Mutating a helical minibinder against a Mor transcription activator domain

A tyrosine in a short loop between two helices is the most distinctive residue of this site, with a leucine and a serine right after it and charged side chains on the helices around it. The target was a Mor transcription activator domain-containing protein from the Terrabacteria group, and the binder was a 66-residue miniprotein. All structures and effects on binding described here came from computation, not from experiment.

Target sequence: MSYIRAIDVLPEELIDKIQNYVDGEYIYIPRKEVNRKAWGEMTKSKEEIAARNMEIYKKYKSGVSITSLSEVYYLSPKSIQKIIAKIKAENK

Starting binder: SKEMEILKEMRDIANKIDDTLFDRYQEVEGSEEYSEEEKEFLEYLLDEIDEINLYLMKIRKELAAQ

In silico complex, binder last:
């Protein structure tokens, strides 16, 4: 694992603020918590993705081939299959 | 069109990234060898690529409407 210097990736103004708490020491900065609410602050996109996935599932159930779904939704056949499998598991 | 060809290239790249990330996520999800942080990072990347794929589809729809 390589080190990244703070000055190479952060604005100097932010570094100044960090130095009020930790200065001249090694710190581990964790990745943002994996929290769908926090990462999904763009709520509209999450809703659109969920609607797309449900639409894919409904068309699949009505007989549309995975190849056709792949072309319509711009997703690989593998992605189409994983979406279908996920919704099937949720609808048991 | 040249725009549609570029978009198809970007779609193909995004699809490959998505498939690769999903394969790695399945490997990690079933394993005790990986930290929760590593699993969460892969979930974050999967969410990000899904947003990109949705955006590419929207661009395709706009180009097709011209």
């Amino acid at each position: 694992m390589s080190y990244i210097r703070a000055i190479d990736v952060l604005p100097e103004e932010l570094i100044d603020k960090i130095q009020n708490y930790v200065d001249g020491e090694y710190i581990y900065i964790p990745r943002k918590e994996v929290n769908r609410k926090a990462w999904g602050e763009m709520t509209k996109s999450k809703e659109e993705i969920a609607a797309r996935n449900m639409e894919i599932y409904k068309k699949y159930k009505s007989g549309v081939s995975i190849t056709s779904l792949s072309e319509v939704y711009y997703l690989s056949p593998k992605s189409i299959q994983k979406i279908i499998a996920k919704i099937k598991a949720e609808n048991k | 069109s040249k725009e549609m060809e570029i978009l198809k290239e970007m779609r193909d790249i995004a699809n490959k990234i998505d498939d690769t990330l999903f394969d790695r996520y399945q490997e990690v999800e079933g394993s005790e060898e990986y930290s929760e942080e590593e699993k969460e990072f892969l979930e974050y990347l999967l969410d990000e690529i899904d947003e990109i794929n949705l955006y590419l589809m929207k661009i395709r729809k706009e180009l097709a409407a011209q």

Each round mutated the baseline, meaning the best design up to that point.

1. The first round changed the binder's aspartate 19 to serine, aspartate 50 to phenylalanine and arginine 60 to lysine. The starting design had no reliable placement on the target, so the old residues had no contacts to assign. The predicted effect was negative, and the set was dropped. The variant could not be placed reliably either, which left the result unexplained.

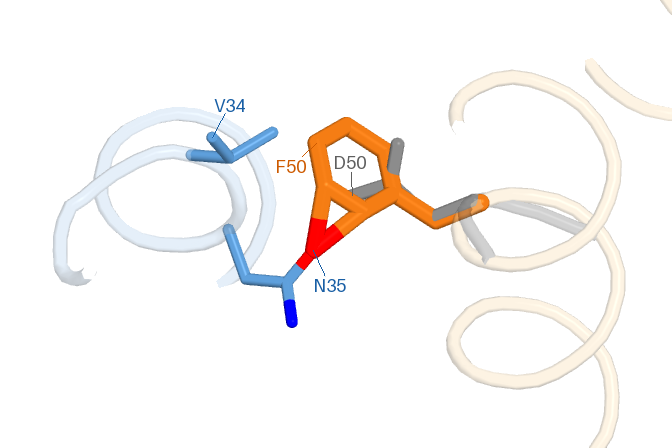
Binder aspartate 50 to phenylalanine is overlaid near target Val34 and Asn35, with the old side chain gray, the new one orange and target residues blue. Here and below, any dashes link polar atoms that lie close in one sampled model; a bond that most other predictions lack is treated as absent in the text.

2. Next came leucine 56 to lysine in the binder's second helix, again with no known contacts for the old residue. This was predicted to weaken binding, so Leu56 stayed. No dependable binding mode emerged to show why.

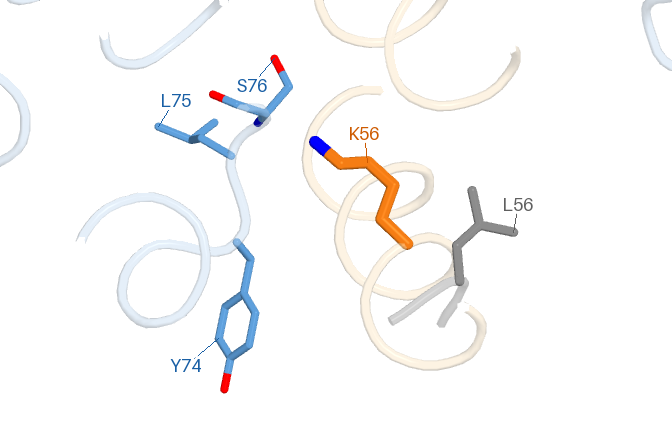
Binder leucine 56 to lysine is overlaid near target Tyr74, Leu75 and Ser76.

3. Asparagine 15 to tryptophan, glutamate 37 to tyrosine and lysine 58 to aspartate went together into the still unplaced binder. Predicted binding was essentially unchanged, and none was kept. Even with two added aromatic side chains, the binder's position remained uncertain.

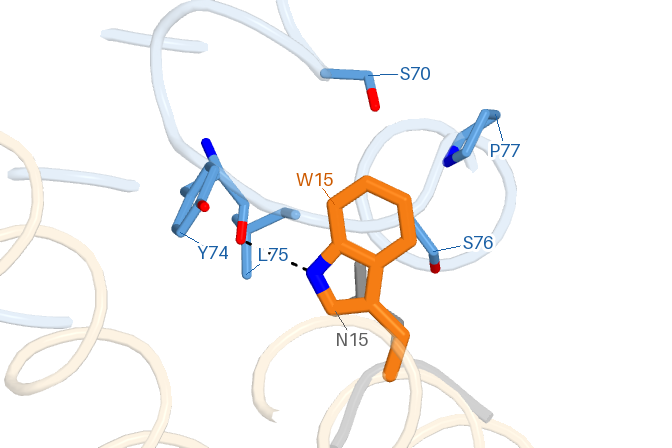
Binder asparagine 15 to tryptophan appears with target Ser70, Tyr74, Leu75, Ser76 and Pro77.

4. The binder's glutamate 37, which had no established partner, was changed to phenylalanine. The mutation was expected to make little difference, and the starting design remained the baseline. As with tyrosine here, an aromatic ring brought no well-defined complex.

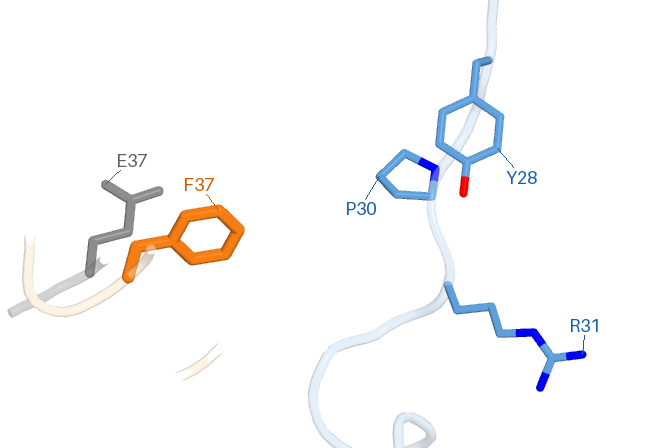
Binder glutamate 37 to phenylalanine is drawn with target Tyr28, Pro30 and Arg31.

5. Phenylalanine 22 to isoleucine altered the binder's first helix, where the old ring had no assignable contacts. It was predicted to strengthen binding and became the baseline. The binder now took a definite position, with Ile22 against target Lys78, Ser79 and Lys82. Lysines have long hydrocarbon stems beneath their charges, and a compact aliphatic side chain may have fitted between them better than a broad ring.

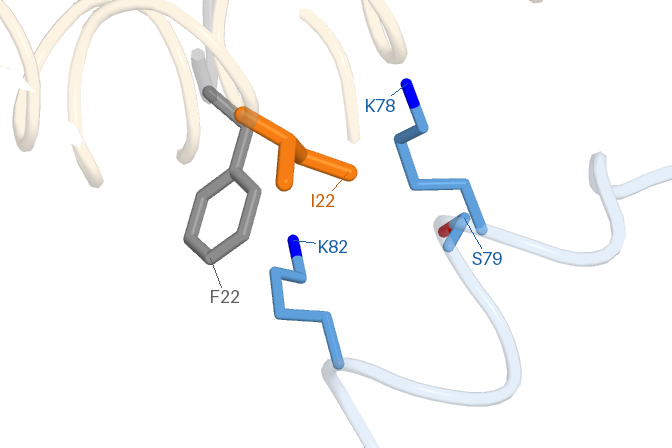
Binder phenylalanine 22 to isoleucine is shown with target Lys78, Ser79 and Lys82.

6. This round paired arginine 11 to lysine in the first helix with methionine 57 to tryptophan in the second. Arg11 had rested on target Tyr74, and Met57 on target Tyr73. The predicted effect was positive, and both were carried forward. Lys11 kept the Tyr74 contact, while Trp57 lay against target Arg52 and Tyr73 and hydrogen-bonded to the backbone of target Val72. Binder Asp50 lost its salt bridge to Arg52. The indole, offering both a wide face and an NH donor, was a plausible source of the gain, although the two mutations were not tested separately.

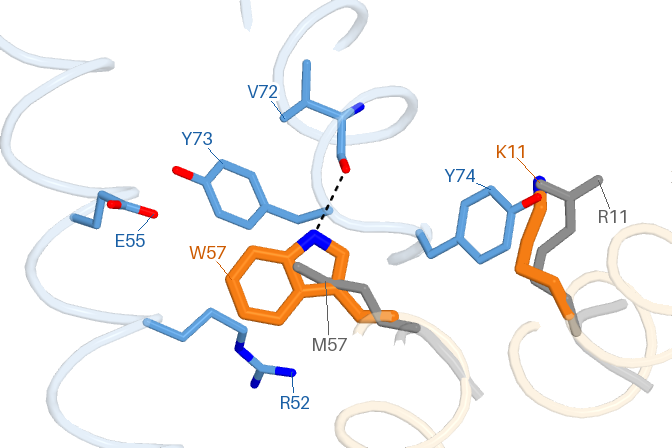
Binder methionine 57 to tryptophan and arginine 11 to lysine appear with target Arg52, Val72, Tyr73 and Tyr74.

7. Isoleucine 22 to phenylalanine, asparagine 53 to glutamine and tryptophan 57 to tyrosine were tried together. Binder Ile22 had touched target Lys78, Ser79 and Lys82, Asn53 had touched target Leu75, and Trp57 had engaged target Arg52, Val72 and Tyr73. The combination was expected to hurt and was discarded. Gln53 still reached Leu75, but Phe22 kept only Lys82 and Tyr57 only Tyr73, and binder Leu54 left target Glu48. Those losses may have outweighed a new hydrogen bond from binder Asn15 to the target Tyr74 backbone and a new salt bridge from binder Asp18 to target Lys82.

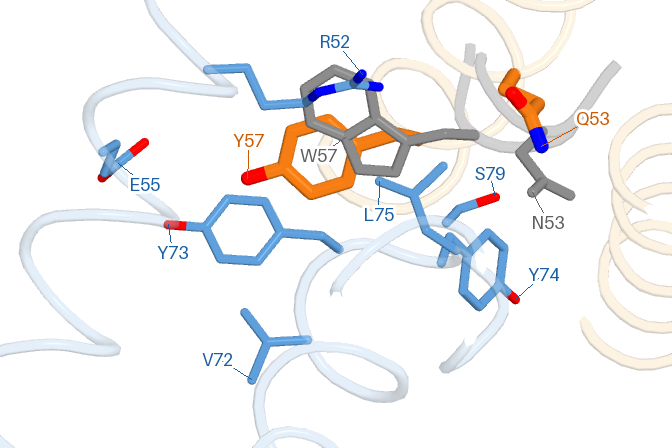
Binder tryptophan 57 to tyrosine and asparagine 53 to glutamine are drawn with target Arg52, Val72, Tyr73 and Leu75.

8. Tryptophan 57 to isoleucine replaced the binder ring that spanned target Arg52 and Tyr73 and bonded to the Val72 backbone. It was predicted to weaken binding greatly, so Trp57 stayed. The variant could no longer be positioned with confidence. Isoleucine has neither a flat face nor a side-chain donor, which suggested that hydrophobicity alone was not enough here.

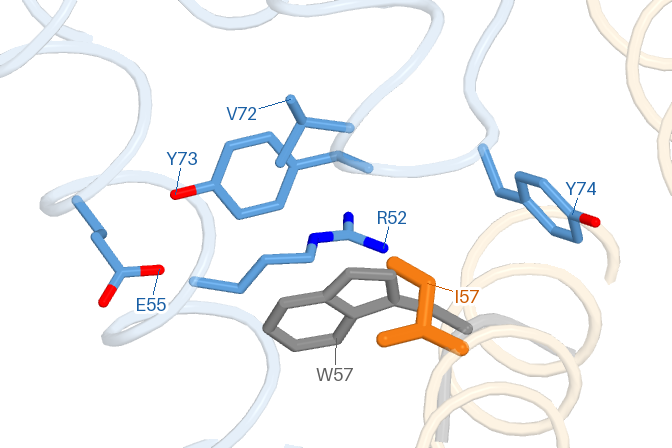
Binder tryptophan 57 to isoleucine is overlaid near target Arg52, Val72, Tyr73 and Tyr74.

9. In the binder's second helix, glutamate 51 to isoleucine changed a residue that only grazed target Ser45 and Ile49. The mutation was expected to help, and it joined the baseline. Ile51 merely brushed Ile49, so contacts explained little. Removing a charge beside a hydrophobic target residue, in an already acidic stretch of the binder, may have been favorable.

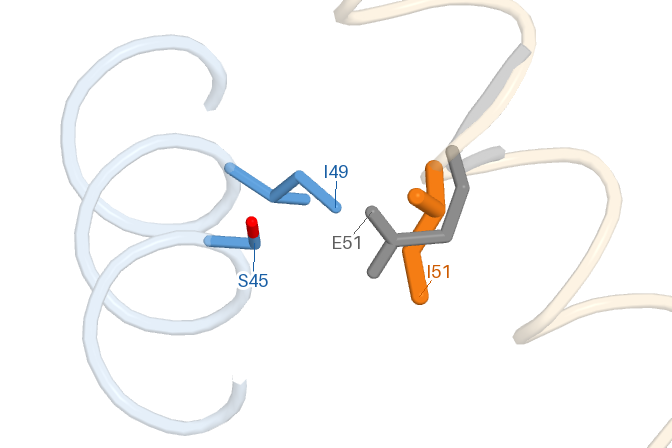
Binder glutamate 51 to isoleucine is shown with target Ser45 and Ile49.

10. The same position, in light contact with target Ile49, then went from isoleucine 51 to tyrosine. The predicted effect was negative, and Ile51 was retained. Tyr51 lay against target Lys44, Ser45 and Ile49, binder Glu48 formed a salt bridge with Lys44, and binder Ile59 reached target Trp39. However, target Ser45 lost both its packing with binder Leu54 and its hydrogen bond with binder Tyr55. The larger ring probably gained its contacts by shifting the helix away from better ones.

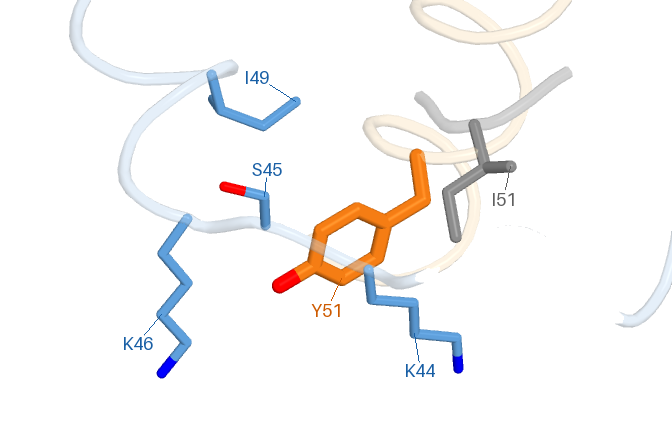
Binder isoleucine 51 to tyrosine appears with target Lys44, Ser45, Lys46 and Ile49.

11. Arginine 60 to lysine was tested alone, near the end of the binder's second helix. Arg60 had hydrogen-bonded to the backbones of target Glu71 and Val72 and leaned on target Tyr74. The swap was predicted to strengthen binding and was kept. Lys60 made the same contacts, while binder Trp57 lost one with Tyr74, so the reason was not evident. This mutation had also been in the discarded set of round 1, a reminder that a group's result need not apply to each member or on a different baseline.

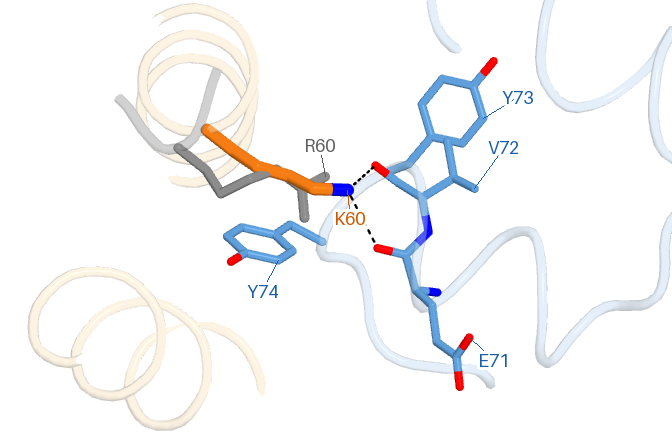
Binder arginine 60 to lysine is drawn with target Glu71, Val72, Tyr73 and Tyr74.

12. The binder next received aspartate 19 to glutamine, leucine 56 to glutamine and lysine 58 to tyrosine. Asp19 had hydrogen-bonded to target Ser76 and touched target Lys78, Leu56 had skimmed target Tyr74, and Lys58 had formed a salt bridge with target Glu48. Together they were expected to hurt badly, and all were dropped. No trustworthy placement remained. Removing charges that complemented the target on both binder helices was a likely cause, but no single mutation could be blamed.

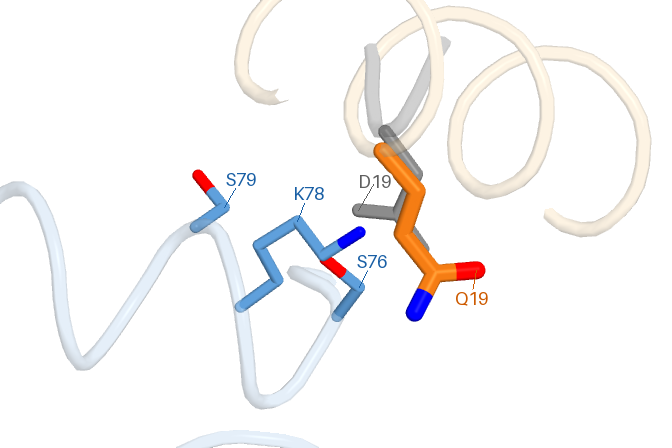
Binder aspartate 19 to glutamine is overlaid near target Ser76, Lys78 and Ser79.

13. Lysine 60 to glutamate reversed the charge of the binder residue that bonded to the target's Glu71 and Val72 backbone and rested on Tyr74. The predicted effect was strongly negative, so Lys60 stayed. The complex lost its defined arrangement. Backbone carbonyls at the end of a helix favor donors and positive charge, which lysine and arginine supply, whereas a carboxylate was probably repelled.

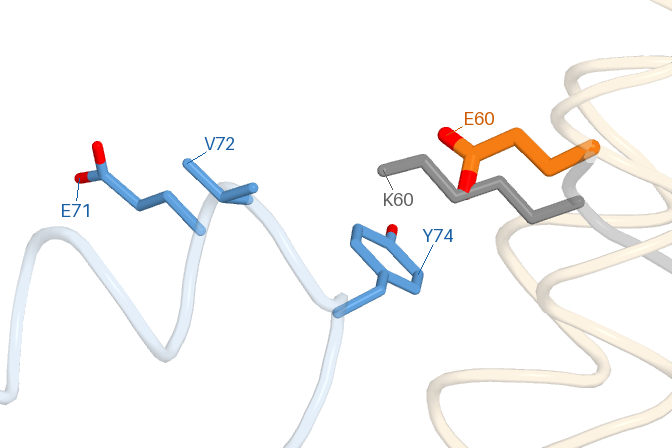
Binder lysine 60 to glutamate is shown with target Glu71, Val72 and Tyr74.

14. Tryptophan 57 to valine revisited the binder's contact with target Arg52, Tyr73 and the Val72 backbone. Binding was predicted to weaken sharply, and the baseline stood. Val57 touched target Tyr73 and Tyr74 but lost Arg52 and the hydrogen bond. Binder Asp50 gained target Ile49 and a salt bridge to Arg52, and binder Leu56 settled on Tyr74. Meanwhile, binder Asn15 left target Leu75, and binder Leu54 and Tyr55 left target Ser45. As with isoleucine, a small branched side chain apparently could not stand in for the indole.

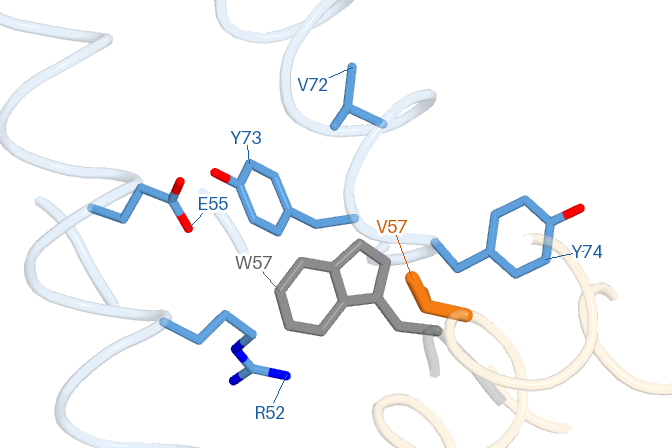
Binder tryptophan 57 to valine appears with target Arg52, Val72, Tyr73 and Tyr74.

15. Glycine 30 to alanine, asparagine 53 to glutamine and alanine 64 to glutamate came as a set. Of these binder residues, only Asn53 had a steady partner, target Leu75. The set was expected to help and became the baseline. Gln53 stayed on Leu75, the other two still made no lasting contact, and binder Lys60 lost its bond to the target Glu71 backbone. The contacts did not account for the gain. Alanine and glutamine favor helices more than glycine and asparagine do, so a steadier fold was one possibility.

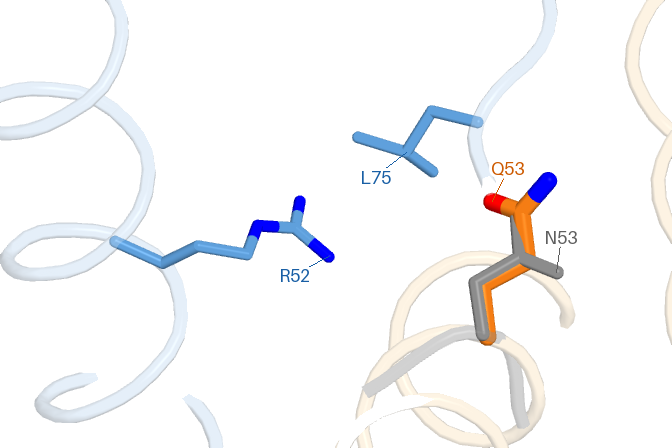
Binder asparagine 53 to glutamine is drawn with target Arg52 and Leu75.

16. Glutamate 38 to valine and leucine 54 to phenylalanine both fell in the binder's second helix. Glu38 had no consistent target contact, while Leu54 sat against target Ser45, Glu48 and Ile49. The predicted effect was negative, and neither was kept. Phe54 held Glu48 and Ile49 but traded Ser45 for target Arg52, and binder Asp50 gained a salt bridge to target Lys82. Val38 stayed out of the interface. The ring may have been too bulky, or valine may have destabilized the helix.

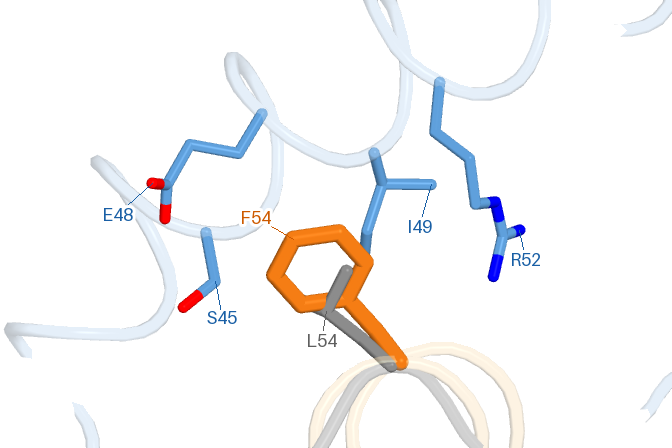
Binder leucine 54 to phenylalanine is shown with target Ser45, Glu48, Ile49 and Arg52.

The best design was the baseline from round 15, which had a confidently modelled interface and was predicted to bind far better than the start. It carried Lys11, Ile22, Ala30, Ile51, Gln53, Trp57, Lys60 and Glu64 as new residues.

Final binder: SKEMEILKEMKDIANKIDDTLIDRYQEVEASEEYSEEEKEFLEYLLDEIDIIQLYLWKIKKELEAQ

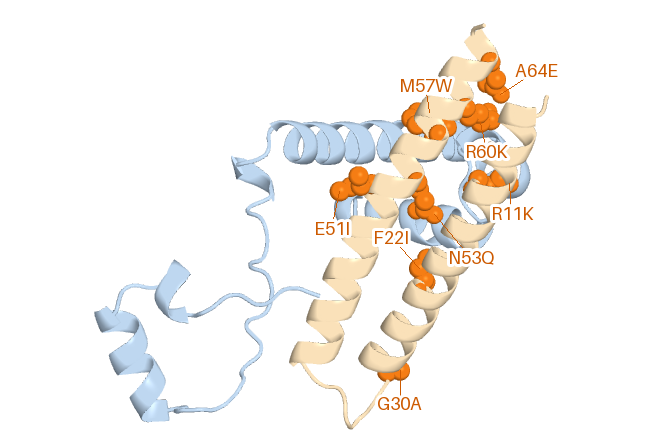
The whole final complex shows the target in pale blue and the binder in pale orange, with side chains that differ from the start as orange spheres.

For this target, the predictions favored a binder that engaged the Tyr74 loop and its surroundings with both helices. The clearest preferences were tryptophan at binder position 57, covering target Arg52 and Tyr73 while bonding to the Val72 backbone, and a positive donor at 60, with lysine ahead of arginine. Position 22 did better with isoleucine than phenylalanine against target Lys78 and Lys82, and isoleucine was the best residue tried at the peripheral position 51.

The supporting contacts were less directly tested. Binder Leu7 and Lys11 lay on target Tyr74, binder Asn15 bonded to its backbone, and binder Gln53 covered target Leu75. The binder's acidic Asp18, Asp19 and Asp23 met target Ser79, Ser76 and Lys78, respectively. Along the target helix bearing Ser45, Glu48 and Ile49, binder Leu54 supplied packing, Tyr55 a hydrogen bond and Lys58 a salt bridge.

The predictions most disfavored small branched residues at 57, a negative charge at 60, and the joint replacement of Asp19, Leu56 and Lys58. They also went against aromatic rings at 22, 51 and possibly 54, and new contacts often failed to pay when they displaced established ones.